Student: The target is the bacterial PTS system fructose-specific EIIABC component: MKISEILHRDAVVESLGAVTKREVLFELVEPLSRLHAELDQDRTVNILLEREKLGSTGVGEGIAIPHGKTPGLNEVIVSFGRSVQGVDFDALDGKPVHLFFLLMAPEGCAGSHLKALAKISRMLKDVPFRNRLMEARSAAELYRAIADQDDLC

The starting binder is: SDDDEDKIVELLSEAFSRAFNQGGGKKSKIDEELVEELIEEAEKRGVISEEIVQQLEFLIFLMIQ

The two are predicted to dock like this:
Amino acid sequence: MKISEILHRDAVVESLGAVTKREVLFELVEPLSRLHAELDQDRTVNILLEREKLGSTGVGEGIAIPHGKTPGLNEVIVSFGRSVQGVDFDALDGKPVHLFFLLMAPEGCAGSHLKALAKISRMLKDVPFRNRLMEARSAAELYRAIADQDDLC
Amino acid sequence: SDDDEDKIVELLSEAFSRAFNQGGGKKSKIDEELVEELIEEAEKRGVISEEIVQQLEFLIFLMIQ
């Protein structure tokens, strides 16, 4: 699976301004709703918040992978965002989250997101990659870092 | 079917056992090949419970740590 095929350059948010879980999800969904007319931003955020209630997707070490299923999609779509200051995202280790990969998946299959989730997790296992994301100075540098790691994994 | 889910549950149990039974290791280590096998088994099924999906999601997240 190639993340570069499901992550648009315009869905890379260099600098998330949010301080709360709802606000950061709103910022991460915004570019997807611009790129995908079938997505309503508010409804999509509510779907993501309902998933968060089952167990935080703030997995620890400054990383969150929020995800949910929505009608109208034929494939998984991804956005990425970085918060230099960190977001209180109710992460499992109690620490702020700085790096977000948000996934929206098609309805109709319970596990439609699992391959993308596994690929992103393999990419994020690499500490140098996380550091490159934190040190990037533009959305273009963030996208390049993601694309390069995608090719290696 | 329940028989199909039994294989996924066995693989999940094995994967979690390996992750937490490392004998002296300081970090969890996830067998990525076993995770890929689990994902493949989940895709072969027409319906799997959300509880199994959530356990598989958690196992996948452990790959980061």

All structures and binding changes here are computed predictions, not observations.

What happens on swapping binder glutamate 36 to proline, glutamate 43 to leucine and glutamate 50 to tyrosine?

Tutor: The first two pair with target Arg122 and Lys115; the third has no steady partner. Computed binding goes down sharply, with no reliable placement. Lost salt bridges and proline's disruption of a helix are plausible causes.

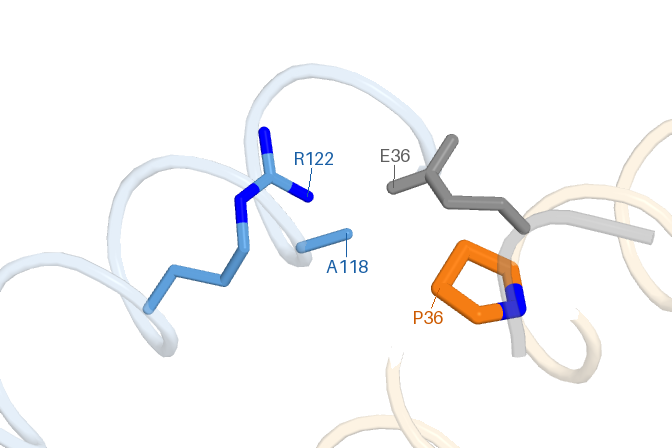
Glutamate 36 to proline overlaid on the baseline pose, old side chain gray, new orange, and target Ala118 and Arg122 blue. Dashes in these pictures mark polar contacts in a single prediction; the description keeps to bonds found in a majority of the models.

Student: And phenylalanine 58 to tyrosine with isoleucine 64 to leucine?

Tutor: The phenylalanine grazes target Leu92; the isoleucine meets target Ile63, Ser121 and Leu124, its backbone hydrogen-bonding to Arg130. This mutant is predicted to bind worse. Tyrosine finds no steady partner, and leucine adds contacts but loses that bond, which may matter.

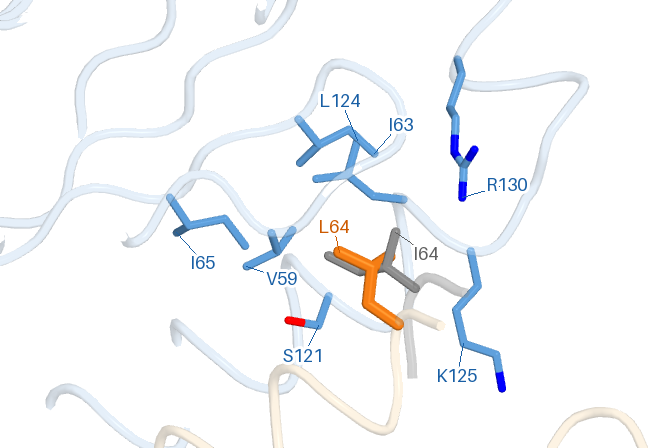
Isoleucine 64 to leucine, near target Ile63, Leu124 and Arg130.

Student: Glutamate 43 to alanine, isoleucine 48 to glycine and isoleucine 64 to phenylalanine?

Tutor: These touch target Lys115, Ala110 and the Ile63 patch, respectively. The modelled interface deteriorates greatly. Binder Glu40 takes over the lysine, but loop packing fades and the bond to target Arg130 disappears; both could contribute.

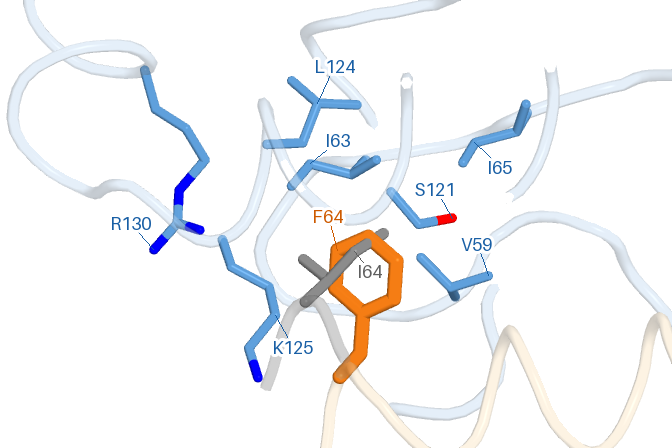
Isoleucine 64 to phenylalanine, near target Val59, Ile63 and Leu124.

Student: What about glutamate 57 to aspartate with phenylalanine 61 to asparagine?

Tutor: The glutamate pairs with target Arg51 and hydrogen-bonds to His67 and His113; the ring covers target Val59, Ile65, His67 and Leu117. The pair is computed to be very unfavorable. No dependable pose emerges; perhaps aspartate falls short and asparagine is too polar.

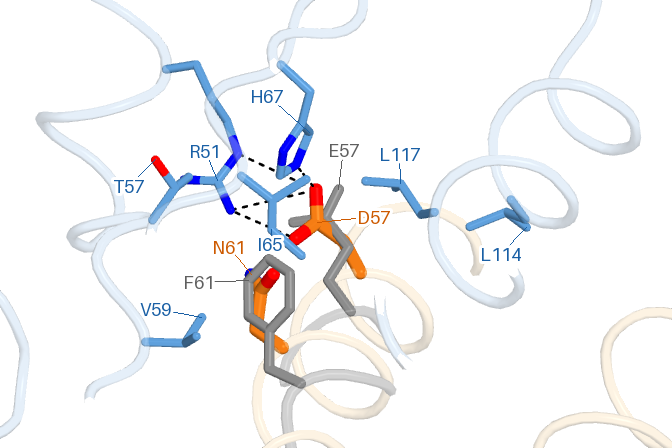
Glutamate 57 to aspartate and phenylalanine 61 to asparagine, near target Arg51 and His67.

Student: Isoleucine 39 to glutamine, glutamate 57 to aspartate and isoleucine 64 to tyrosine?

Tutor: The originals meet target Leu114, Arg51 and Ile63, respectively. Predicted binding is far worse, and placement is uncertain. Added polarity at two greasy sites may compound the shortened acid.

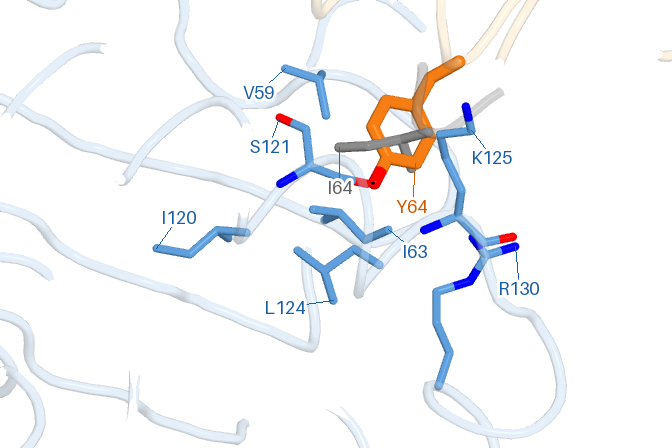
Isoleucine 64 to tyrosine, near target Ile63 and Leu124.

Student: Isoleucine 60 to leucine with methionine 63 to glutamine?

Tutor: On the binder's third helix, the isoleucine rests against target Leu114, Leu117 and Ala118, the methionine against Ser121 and Arg122. Computed binding goes down. Leucine loses target Leu114 and glutamine shifts to Lys125, suggesting a looser fit.

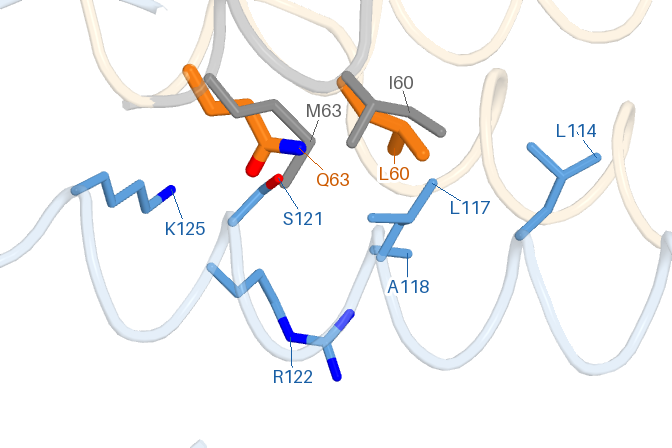
Isoleucine 60 to leucine and methionine 63 to glutamine, near target Leu114 and Lys125.

Student: How about methionine 63 to glutamate with isoleucine 64 to tyrosine?

Tutor: Both originals touch target Ser121, and the isoleucine also reaches Leu124 and Arg130. The swaps are predicted to weaken binding greatly. Glutamate pairs with target Lys125 and tyrosine bonds to Ser121's backbone, but these polar links apparently cannot replace the lost contacts.

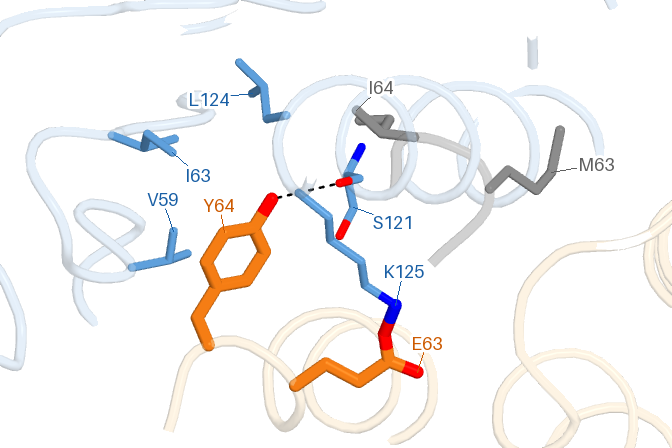
Methionine 63 to glutamate and isoleucine 64 to tyrosine near target Ser121 and Lys125, with the baseline overlaid on the new pose.

Student: Glutamate 36 to glutamine, isoleucine 60 to glutamate and isoleucine 64 to phenylalanine?

Tutor: The acid pairs with target Arg122, while the isoleucines cover Leu117 and Leu124. This mutant is computed to be highly unfavorable and has no convincing pose. Pressing a charge against leucines is one likely cost.

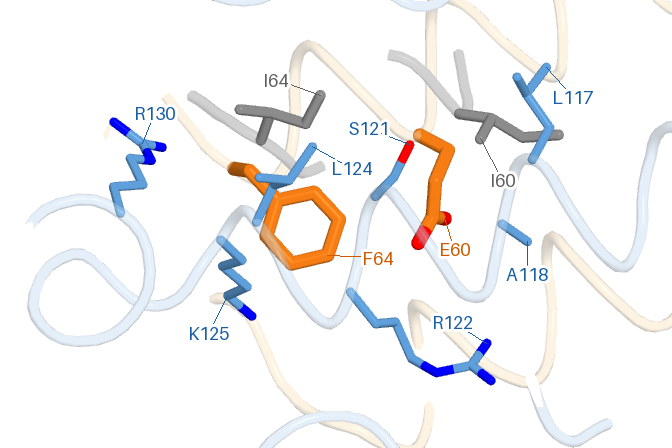
Isoleucine 60 to glutamate and isoleucine 64 to phenylalanine, overlaid on the baseline pose near target Leu117 and Leu124.

Student: Glutamine 54 to tryptophan, isoleucine 60 to leucine and phenylalanine 61 to arginine?

Tutor: Their partners include target Leu54, Leu114 and Ile65, respectively. Computed binding goes down steeply. The first two contacts survive, but arginine leaves target Ile65 and approaches Arg51, probably causing repulsion.

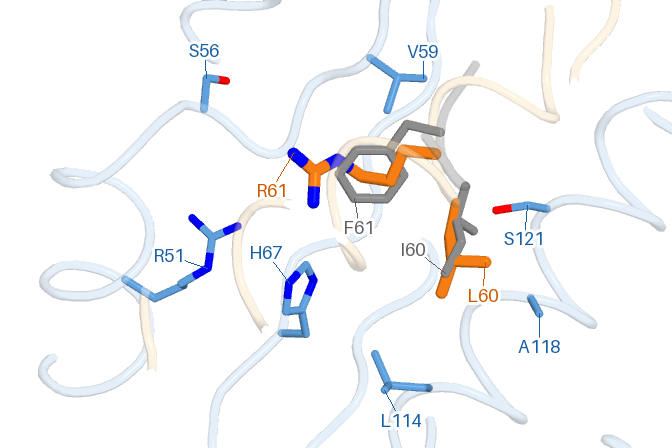
Phenylalanine 61 to arginine and isoleucine 60 to leucine, near target Arg51 and Leu114.

Student: Isoleucine 39 to asparagine, isoleucine 48 to phenylalanine and isoleucine 64 to valine?

Tutor: These lean on target Leu114, Ala110 and Ile63, respectively. The mutant is predicted to bind much worse. Without a trustworthy pose, lost hydrophobic packing is only a guess.

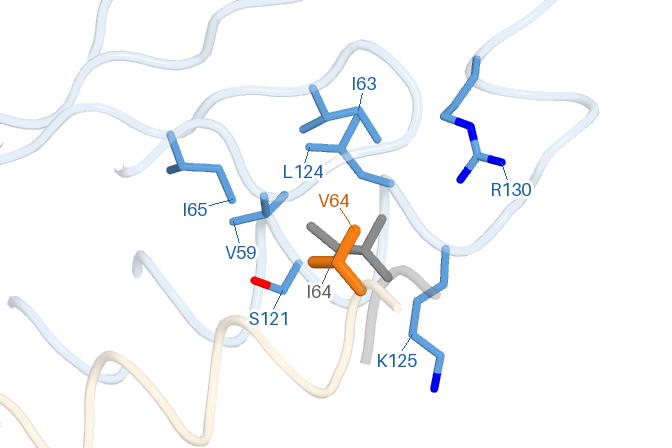
Isoleucine 64 to valine, near target Ile63 and Ser121.

Student: Glutamate 36 to arginine, glutamate 57 to lysine and phenylalanine 61 to tyrosine?

Tutor: The acids pair with target Arg122 and Arg51, and the ring covers Val59. The modelled interface deteriorates severely, leaving placement unresolved. Both charge reversals probably repel the target's arginines.

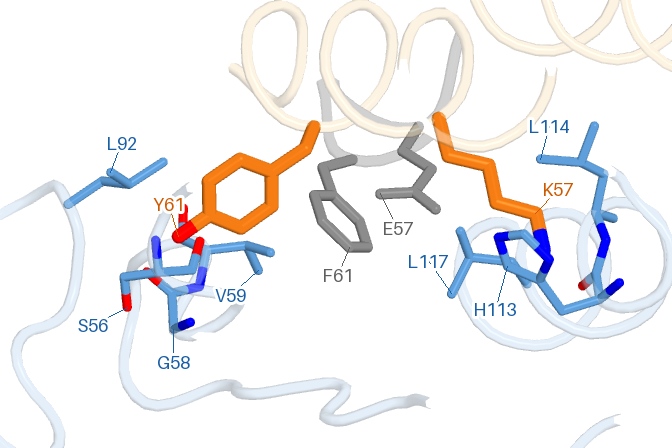
Glutamate 57 to lysine and phenylalanine 61 to tyrosine, overlaid on the baseline pose near target Val59 and His113.

Student: What of phenylalanine 61 to leucine with isoleucine 64 to valine?

Tutor: The originals cover the patch around target Val59, Ile63 and Ile65. Computed binding is essentially unchanged, so the baseline stays. Both smaller side chains still cover it and the bond to target Arg130 survives, which may explain the tolerance.

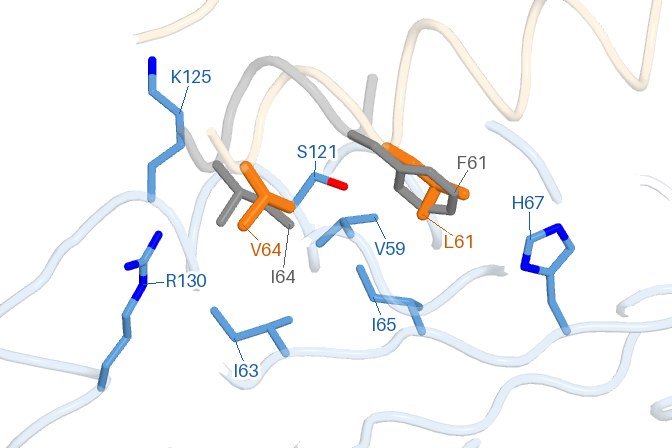
Phenylalanine 61 to leucine and isoleucine 64 to valine, near target Val59 and Arg130.

Student: Glutamate 36 to tryptophan, isoleucine 60 to methionine and phenylalanine 61 to tryptophan?

Tutor: These engage target Arg122, Leu114 and Ile65, respectively. Together the swaps are predicted to weaken binding markedly. Methionine keeps its position's contacts, but a salt bridge goes, and binder Trp61, perhaps too bulky, loses target Ile65, His67 and Leu117.

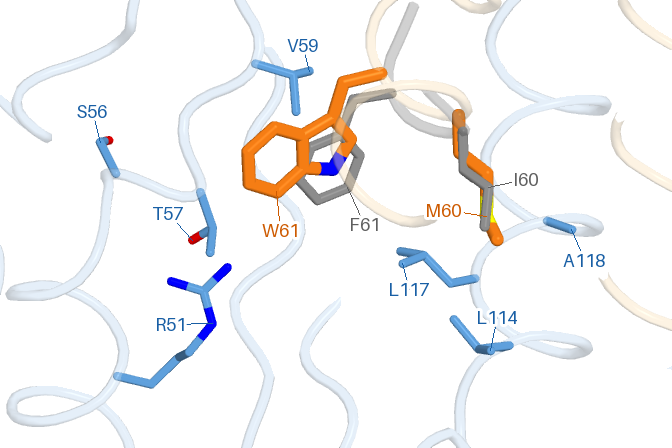
Isoleucine 60 to methionine and phenylalanine 61 to tryptophan, near target Val59 and Leu117.

Student: Valine 53 to serine with glutamate 57 to tyrosine?

Tutor: The valine touches target Ala110; the glutamate links Arg51, His67 and His113. Computed binding goes far down, with no credible pose. Dismantling that polar network is a likely contributor.

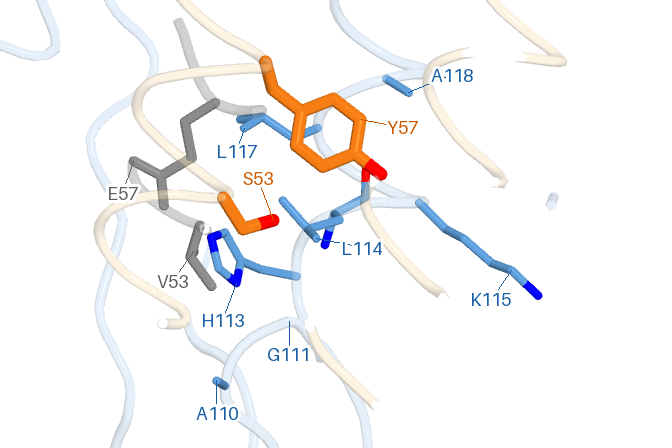
Valine 53 to serine and glutamate 57 to tyrosine, overlaid on the baseline pose near target Ala110 and His113.

Student: Glutamate 36 to leucine with glutamate 43 to aspartate?

Tutor: These second-helix acids pair with target Arg122 and Lys115. The mutant is predicted to bind worse. Aspartate keeps its salt bridge while leucine only brushes target Ala118, so the missing arginine pairing is the likelier cause.

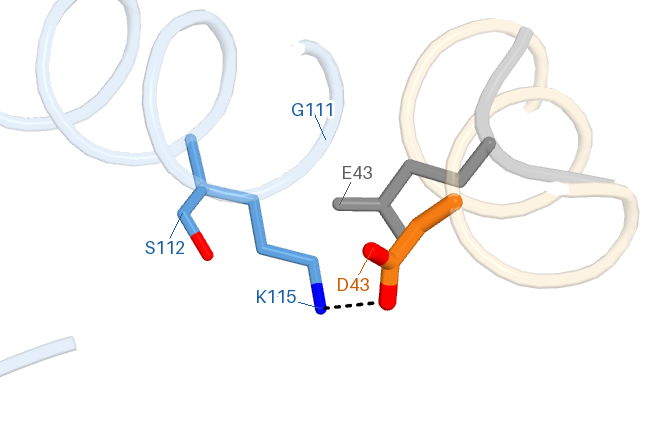
Glutamate 43 to aspartate, near target Gly111 and Lys115.

Student: Isoleucine 48 to glutamate, glutamate 50 to aspartate and phenylalanine 61 to leucine?

Tutor: The loop isoleucine touches target Ala110, the glutamate lacks a steady partner, and the ring covers the target's Val59 patch. The modelled interface improves, and all three swaps enter the baseline. Binder Glu48 meets target Gly108 and hydrogen-bonds to Ala110's backbone, binder Asp50 pairs with target Lys69, and leucine retains target Val59 and Ile65. The new polar links may outweigh losing the bond to target Arg130, though no swap is isolated.

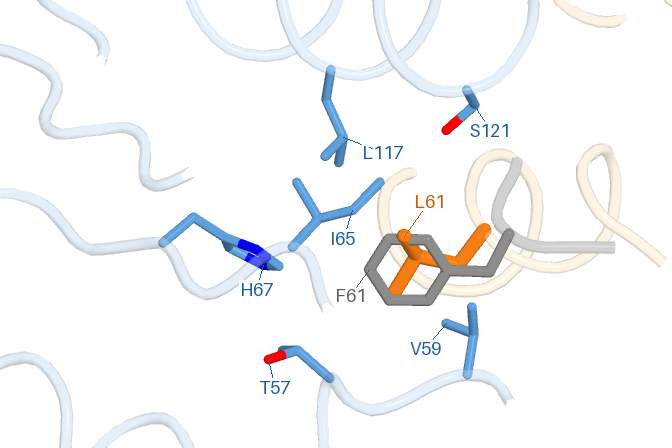
Phenylalanine 61 to leucine, near target Val59 and Ile65.

Student: Glutamate 48 to valine with isoleucine 60 to glutamine?

Tutor: The glutamate holds target Gly108 and Ala110; the isoleucine covers Leu114, Leu117 and Ala118. This is computed to be strongly unfavorable. Valine loses the loop contacts, and glutamine, despite bonding to target Leu114's backbone, probably suits that greasy surface poorly.

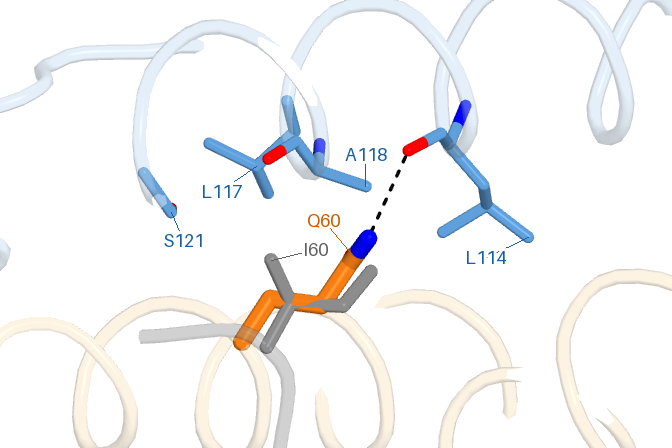
Isoleucine 60 to glutamine, near target Leu114 and Leu117.

Student: Glutamate 36 to aspartate with alanine 42 to valine?

Tutor: The glutamate pairs with target Arg122, while the alanine, on the same binder helix, makes no lasting contact. The pair is predicted to strengthen binding and joins the baseline. Aspartate keeps the salt bridge, binder Glu32 adds another to that arginine, and valine reaches target Leu114. Charge pairing and fuller packing could both help.

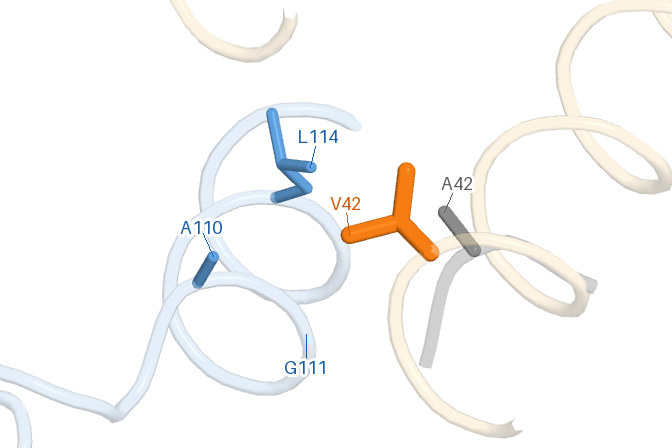
Alanine 42 to valine, near target Ala110, Gly111 and Leu114.

Student: Leucine 61 to methionine, methionine 63 to leucine and isoleucine 64 to valine?

Tutor: In this baseline the methionine touches target Arg122, and the other two share Val59 and Ile65. Computed binding stays about level, and the baseline stands. The new methionine adds target His67 and Leu117, and valine regains Arg130 but loses Ile65. These similar hydrophobic side chains seem to do much the same job.

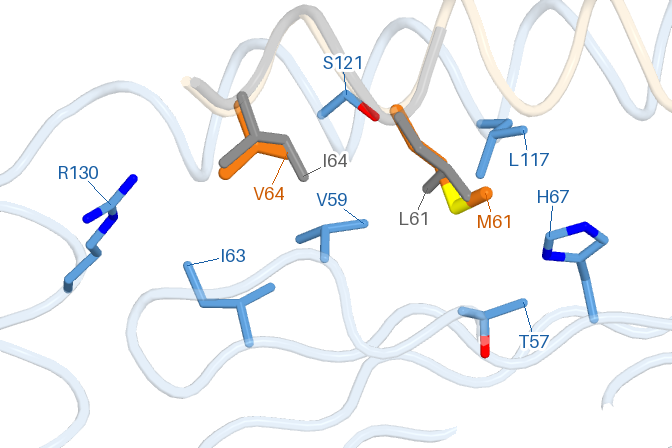
Leucine 61 to methionine and isoleucine 64 to valine, near target His67 and Arg130.

Student: Which design is best overall?

Tutor: The baseline carrying Asp36, Val42, Glu48, Asp50 and Leu61, predicted to bind far better than the start: SDDDEDKIVELLSEAFSRAFNQGGGKKSKIDEELVDELIEEVEKRGVESDEIVQQLEFLILLMIQ

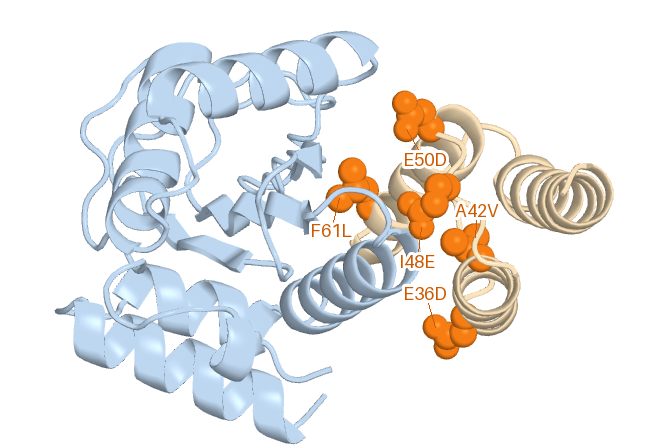
The whole complex, target pale blue and binder pale orange, with side chains that differ from the start as orange spheres.

Student: What does this target want from a binder?

Tutor: The predictions favor a hydrophobic center bordered by acids, although the grouped swaps leave individual roles inferred. In the center, binder Ile39, Val42, Leu56 and Ile60 gather around target Leu114. Moderately sized nonpolar residues at binder positions 61 and 64 cover target Val59, Ile63 and Ile65, and binder position 63 also fares best nonpolar.

Among the acids, binder Glu57 links target Arg51, His67 and His113, and every mutant replacing it is predicted to bind far worse. Binder Glu32 and Asp36 pair with target Arg122, binder Glu43 with target Lys115, and binder Asp50 with target Lys69, while binder Glu48 bonds to the backbone of target Ala110.

The predictions argue against polar residues in the center, tryptophan at binder position 61, aromatics at 64, proline within the second helix, and removing or reversing the charges that face the target's arginines.